Tuning an antibody against the exodeoxyribonuclease 7 small subunit

The target is the exodeoxyribonuclease 7 small subunit from Alphaproteobacteria: MDTPIEELTFEAALKELEGIVSRLESGDAPLDQAIALYERGDKLRRRCDDRLTAAQARIEAIRTDSEGRAVGTQPFAAG

The starting antibody Fv, numbered sequentially along each chain: VH: QVQLVQSGAEVKKPGASVKVSCKGSGYKSKVYYIHWVRQAPGQRLEWIGEIGFFLGETKYNQKFKGRVTLTVDISASTAYMELSSLRSEDTAVYYCARTRPFSLPGIIFDIWGQGTLVTVSS VL: DVVMTQSPLSLPVTPGEPASISCRSSQSLLYGLLGGYLNWYLQKPGQSPQLLIYGASNRFSGVPDRFSGSGSGTDFTLKISRVEAEDVGVYYCMQDSHTPPTFGQGTKVEIK

All structures and binding outcomes here are computed predictions, not laboratory measurements.

Heavy V31 touches target L24 and Y38, heavy Y33 grazes Y38, heavy L104 meets L17, and light L34 brushes L52. Might a variant with heavy V31K, Y33F and L104R plus light L34R bind more poorly?

Result: Yes, poorer binding is expected, so the starting design remains the template for further swaps. No reliable pose emerges, perhaps because positive charges replace greasy side chains facing target leucines.

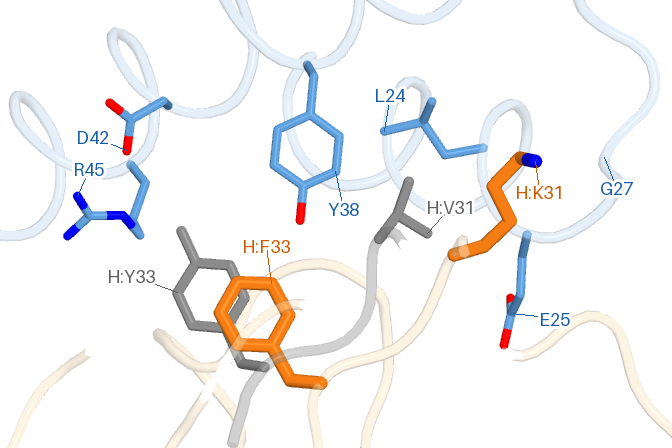
Heavy V31K and Y33F near target L24 and Y38, with old side chains gray, new ones orange and target residues blue. These views use one predicted model apiece and draw its polar contacts as dashes; the text follows the consensus of the predictions, so the two can differ.

Heavy Y33 skims target Y38, while heavy I108 and light L30 make no lasting contact. Do heavy Y33P and I108P with light L30V improve recognition?

Result: No, predicted recognition worsens, and the template stays. The antibody's placement becomes uncertain. Proline restricts the backbone, so these swaps may distort the binding loops.

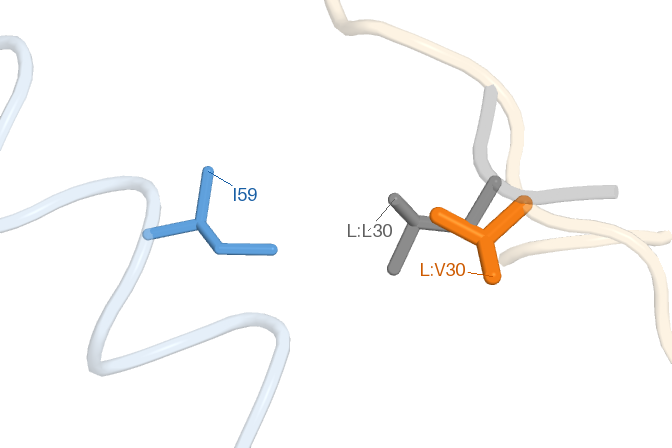
Light L30V near target I59, overlaid on the template's pose.

Heavy R100 lies against target E25 and forms a salt bridge with it. What does heavy R100L do to the interaction?

Result: It loosens the modelled interaction and is dropped. No convincing pose remains, suggesting that leucine gives up the charge pairing without supplying enough in return.

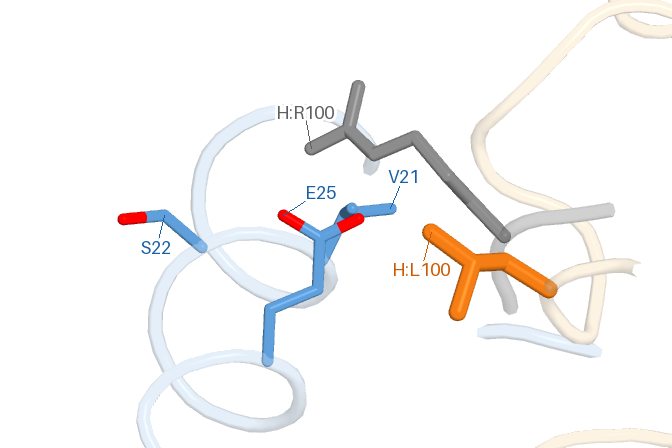
Heavy R100L beside target V21, S22 and E25.

Heavy F102 touches target L17, V21, Y38, G41, D42 and R45, while heavy K28, heavy K30 and light L30 lack steady partners. How do heavy K28R, K30F and F102L with light L30F affect the bound state?

Result: The predicted bound state is stabilised, and this variant becomes the template. In a shifted pose, heavy R28 hydrogen-bonds to the backbone of target A29, and heavy F30 nestles against L31, A34 and I35. Heavy L102 keeps target Y38, G41 and D42, while light F30 grazes Q56. Covering more hydrophobic surface plausibly helps, though no single swap can be credited.

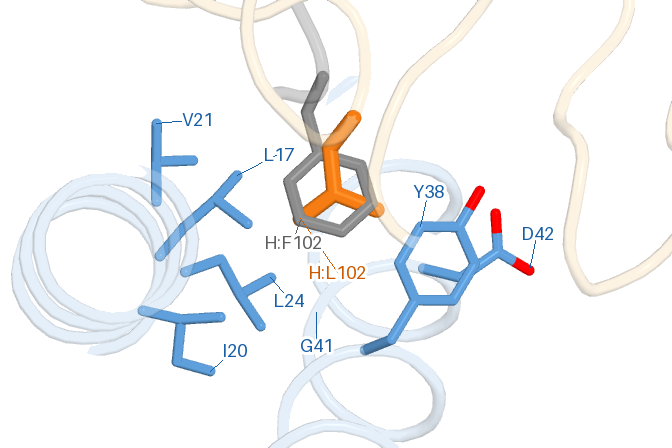
Heavy F102L among target L17, V21, Y38, G41 and D42.

Heavy L55 rests on target Y38, and light Y31 has no stable contact. Might heavy L55Y with light Y31R weaken binding?

Result: No, binding is predicted to improve, and both swaps join the template. The pose moves: heavy Y55 stays on target Y38, light R31 just reaches D49, and heavy E57 loses both its hydrogen bond to Y38 and its proximity to D42. Better charge matching on this acidic surface may contribute.

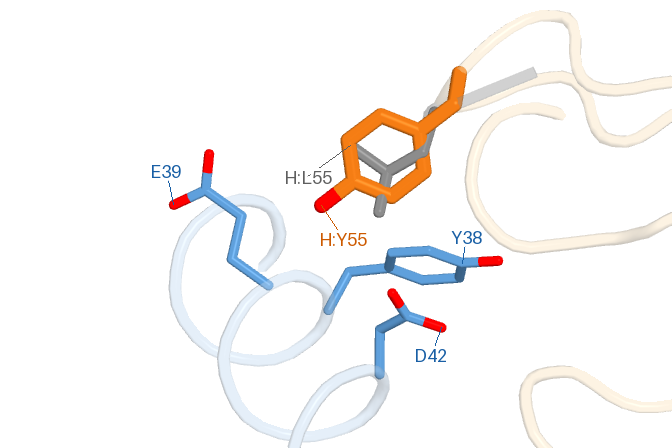
Heavy L55Y beside target Y38, E39 and D42.

Heavy R28 contacts target G27 and A29, and heavy L102 now meets L17, Y38, G41, D42 and R45. Light F30 touches target Q56, while light S28 has no regular partner. Do heavy R28S and L102S with light S28L and F30L improve recognition?

Result: No, predicted recognition worsens sharply, and the template stands. The variant finds no dependable pose. Among several possible causes, serine may be too small and polar to replace heavy L102.

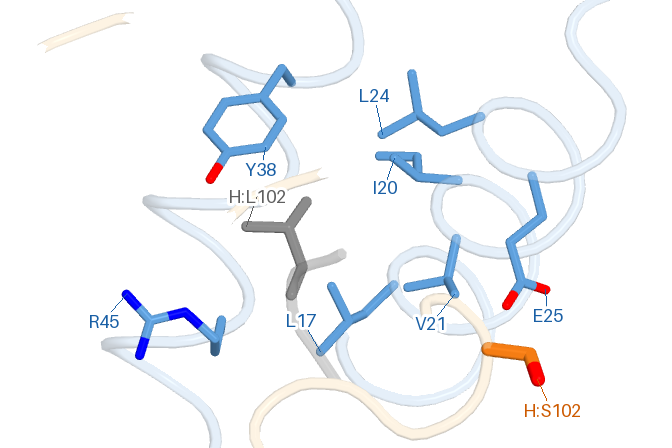
Heavy L102S near target L17, Y38 and R45, overlaid on the template's pose.

Heavy R100 still pairs with target E25. What does heavy R100F do to the interaction?

Result: Nothing notable; the predicted interaction holds, and the template keeps arginine. The pose shifts, with the ring lying across target V21, L24 and E25. This broader packing may repay the lost salt bridge where leucine could not, although leucine was tried on an earlier template.

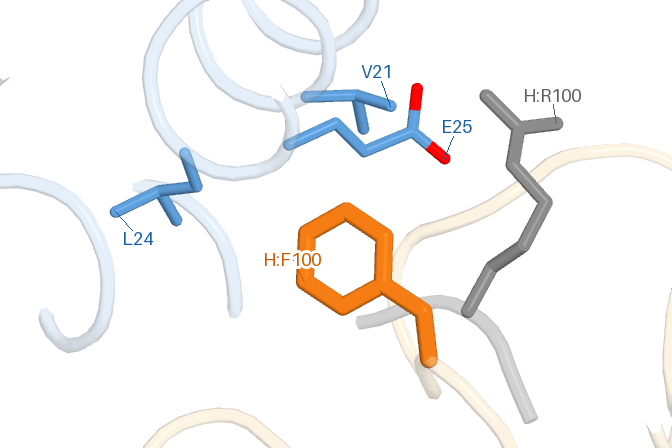
Heavy R100F beside target V21, L24 and E25.

Heavy P101 sits against target L24 and E25, and light L34 against L52. How would you characterise the impact of heavy P101E with light L34M?

Result: The modelled bound state is greatly destabilised, and neither swap is kept. There is no trustworthy pose to inspect, but glutamate could repel target E25, and losing proline could slacken the loop.

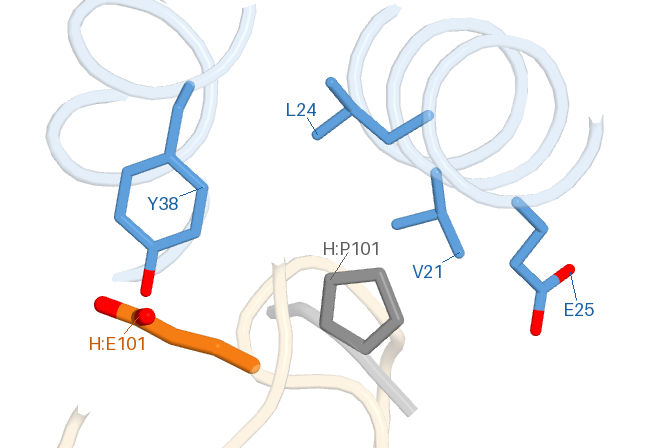
Heavy P101E near target L24 and E25, overlaid on the template's pose.

Heavy T99 makes no persistent contact with the target. Might the heavy T99M variant bind more poorly?

Result: No, it is expected to bind better and becomes the template. Methionine makes no persistent contact either. Elsewhere, heavy Y55 gains target D42, heavy D110 approaches the like-charged E25, and some packing is lost. These contacts do not readily explain the gain.

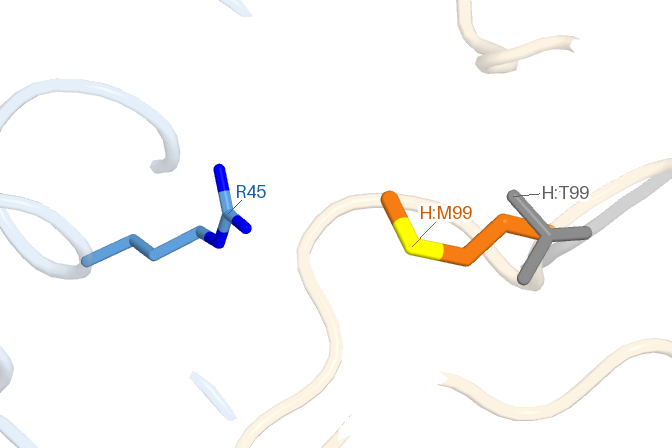
Heavy T99M shown with target R45.

Light G32 hydrogen-bonds through its backbone to target Q56. Does light G32I confer improved recognition?

Result: No, predicted recognition is about the same, and the template is unchanged. Isoleucine keeps the bond and adds packing against target A55, Q56 and I59. However, light R31 loses a salt bridge to target D49, so gains and losses may cancel.

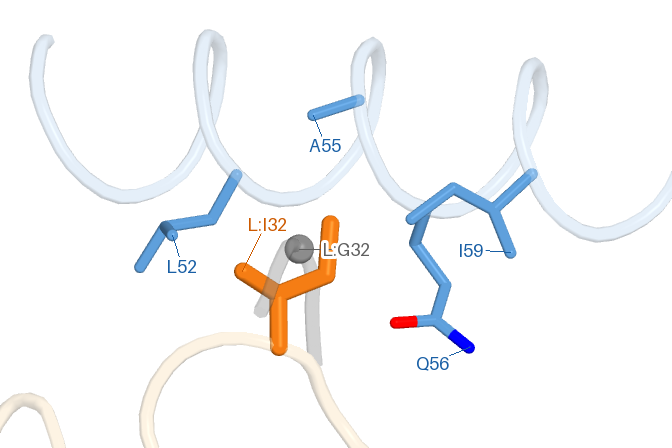
Light G32I beside target A55, Q56 and I59.

Heavy S29 has no steady partner, while heavy R100 pairs with target E25. What do heavy S29F and R100F together do to the interaction?

Result: They loosen it greatly in the prediction and are discarded. Heavy F100 again covers target V21, L24 and E25, but the pose shifts and heavy P101 leaves L24 and E25. Since R100F alone was tolerated earlier, suspicion falls on heavy F29, which gains no contact and may disturb its loop.

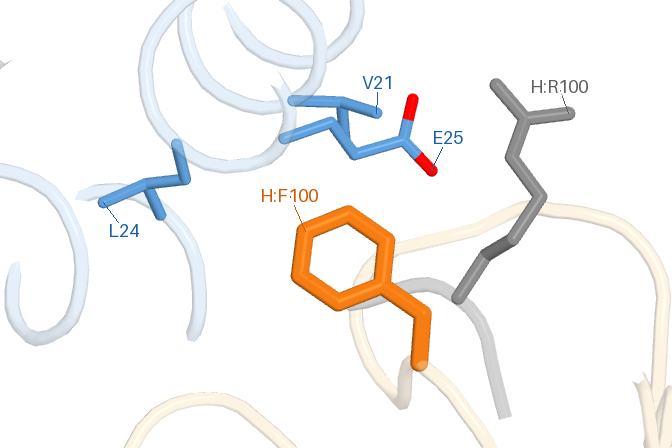
Heavy R100F near target V21, L24 and E25.

Heavy R100 engages target E25, and the backbone of light G32 bonds to Q56. What is the impact of heavy R100F with light G32I on the bound state?

Result: Its computed stability is essentially unaltered, so the template stays. In a shifted pose, heavy F100 meets target V21 and E25, and light I32 meets A55, Q56 and I59. Added packing again seems only to balance what is lost.

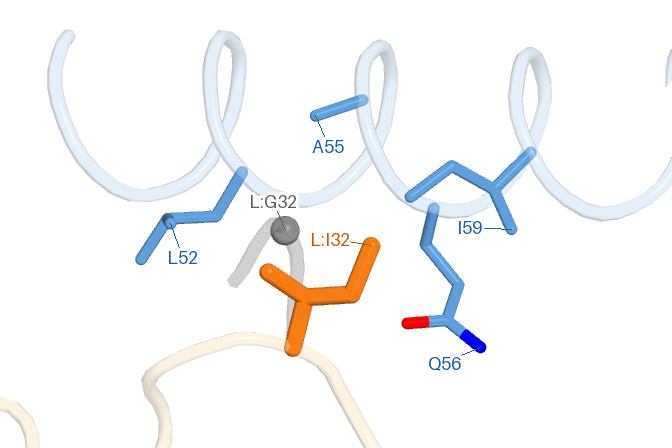
Light G32I near target L52, A55, Q56 and I59.

Heavy F30 covers target L31, A34 and I35, heavy Y55 touches Y38 and D42, and heavy L102 sits among L17, Y38, G41, D42 and R45. Might heavy F30Y, Y55V and L102I give poorer binding?

Result: Yes, far poorer binding is expected, and the template is retained. No credible pose appears. An added hydroxyl, a lost ring or altered branching could each spoil a close fit.

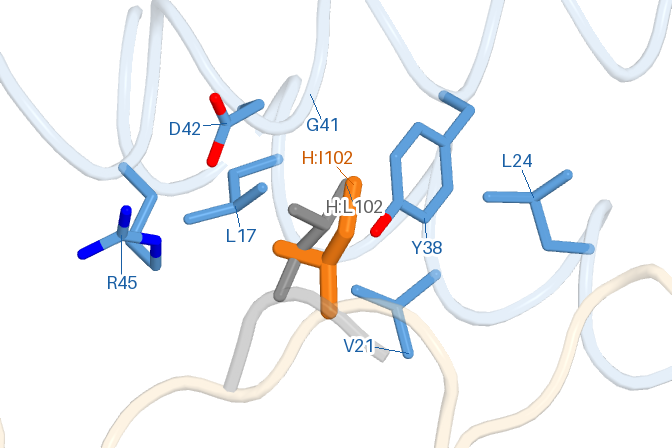
Heavy L102I among target L17, Y38, G41, D42 and R45.

Light L33 leans on target I59 and F76. Does light L33G improve recognition?

Result: No, predicted recognition is largely unaffected, and the template keeps leucine. Glycine only skims target Q56 and I59, suggesting that the leucine side chain contributes little here.

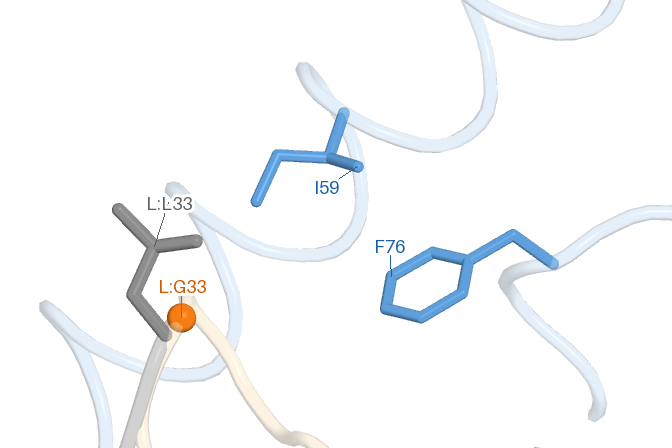
Light L33G beside target I59 and F76.

Light G32 has its backbone bond to target Q56, while light D96 and S97 lack lasting contacts. What do light G32I, D96T and S97R do to the interaction?

Result: They tighten the predicted interaction and enter the template. Light I32 keeps the bond and touches target A55, Q56 and F76, light R97 brushes Q56, and light T96 finds no steady partner. Because G32I alone made little difference, the other swaps probably matter, perhaps by making the antibody more positive toward an acidic target.

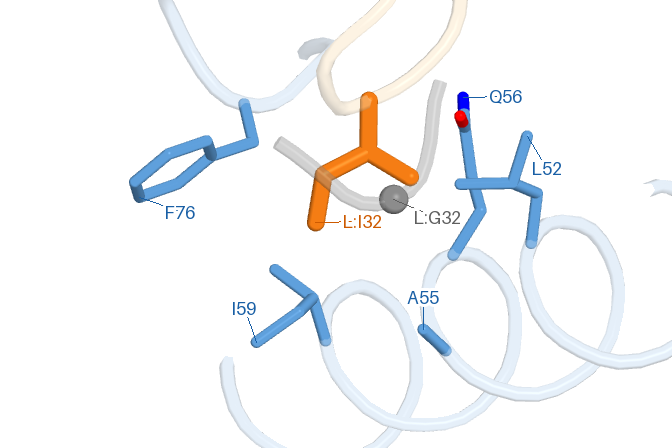
Light G32I beside target A55, Q56 and F76.

This variant is the best overall, predicted to bind far better than the start, with moderate confidence in its interface. It carries heavy K28R, K30F, L55Y, T99M and F102L, plus light L30F, Y31R, G32I, D96T and S97R.

Its sequence: VH: QVQLVQSGAEVKKPGASVKVSCKGSGYRSFVYYIHWVRQAPGQRLEWIGEIGFFYGETKYNQKFKGRVTLTVDISASTAYMELSSLRSEDTAVYYCARMRPLSLPGIIFDIWGQGTLVTVSS VL: DVVMTQSPLSLPVTPGEPASISCRSSQSLFRILLGGYLNWYLQKPGQSPQLLIYGASNRFSGVPDRFSGSGSGTDFTLKISRVEAEDVGVYYCMQTRHTPPTFGQGTKVEIK

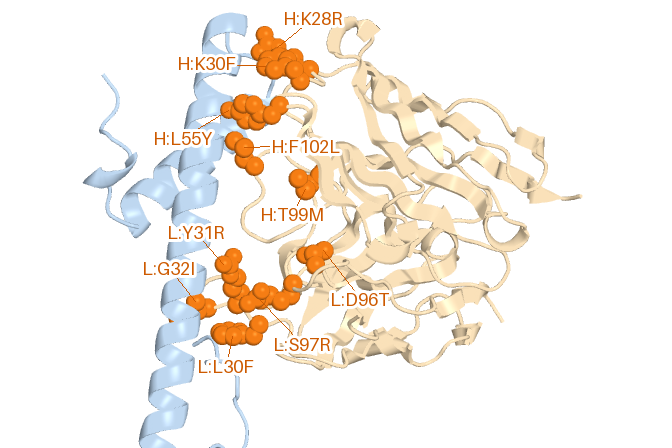
The final complex, with the target pale blue, the antibody pale orange and changed side chains as orange spheres.

For this target, the predictions favor hydrophobic coverage of the helices: heavy F30 on target L31, A34 and I35, heavy V31 and the aromatic F54 and Y55 around target Y38, and heavy L102 and L104 against target L17. Greasy side chains at light 30, 32 and 34 extend that coverage to target L52, A55 and F76. Arginines supply the polar links, from heavy R28 to the backbone of target A29, heavy R100 to target E25, and light R31 to target D49. Heavy 100 can also accept phenylalanine, and methionine is favored over threonine at heavy 99.

The predictions discourage leucine at heavy 100. More tentatively, since these swaps came in groups, they argue against charges at heavy 31, 101 and 104 or light 34, new loop prolines, bulk at heavy 29, and serine or isoleucine at heavy 102.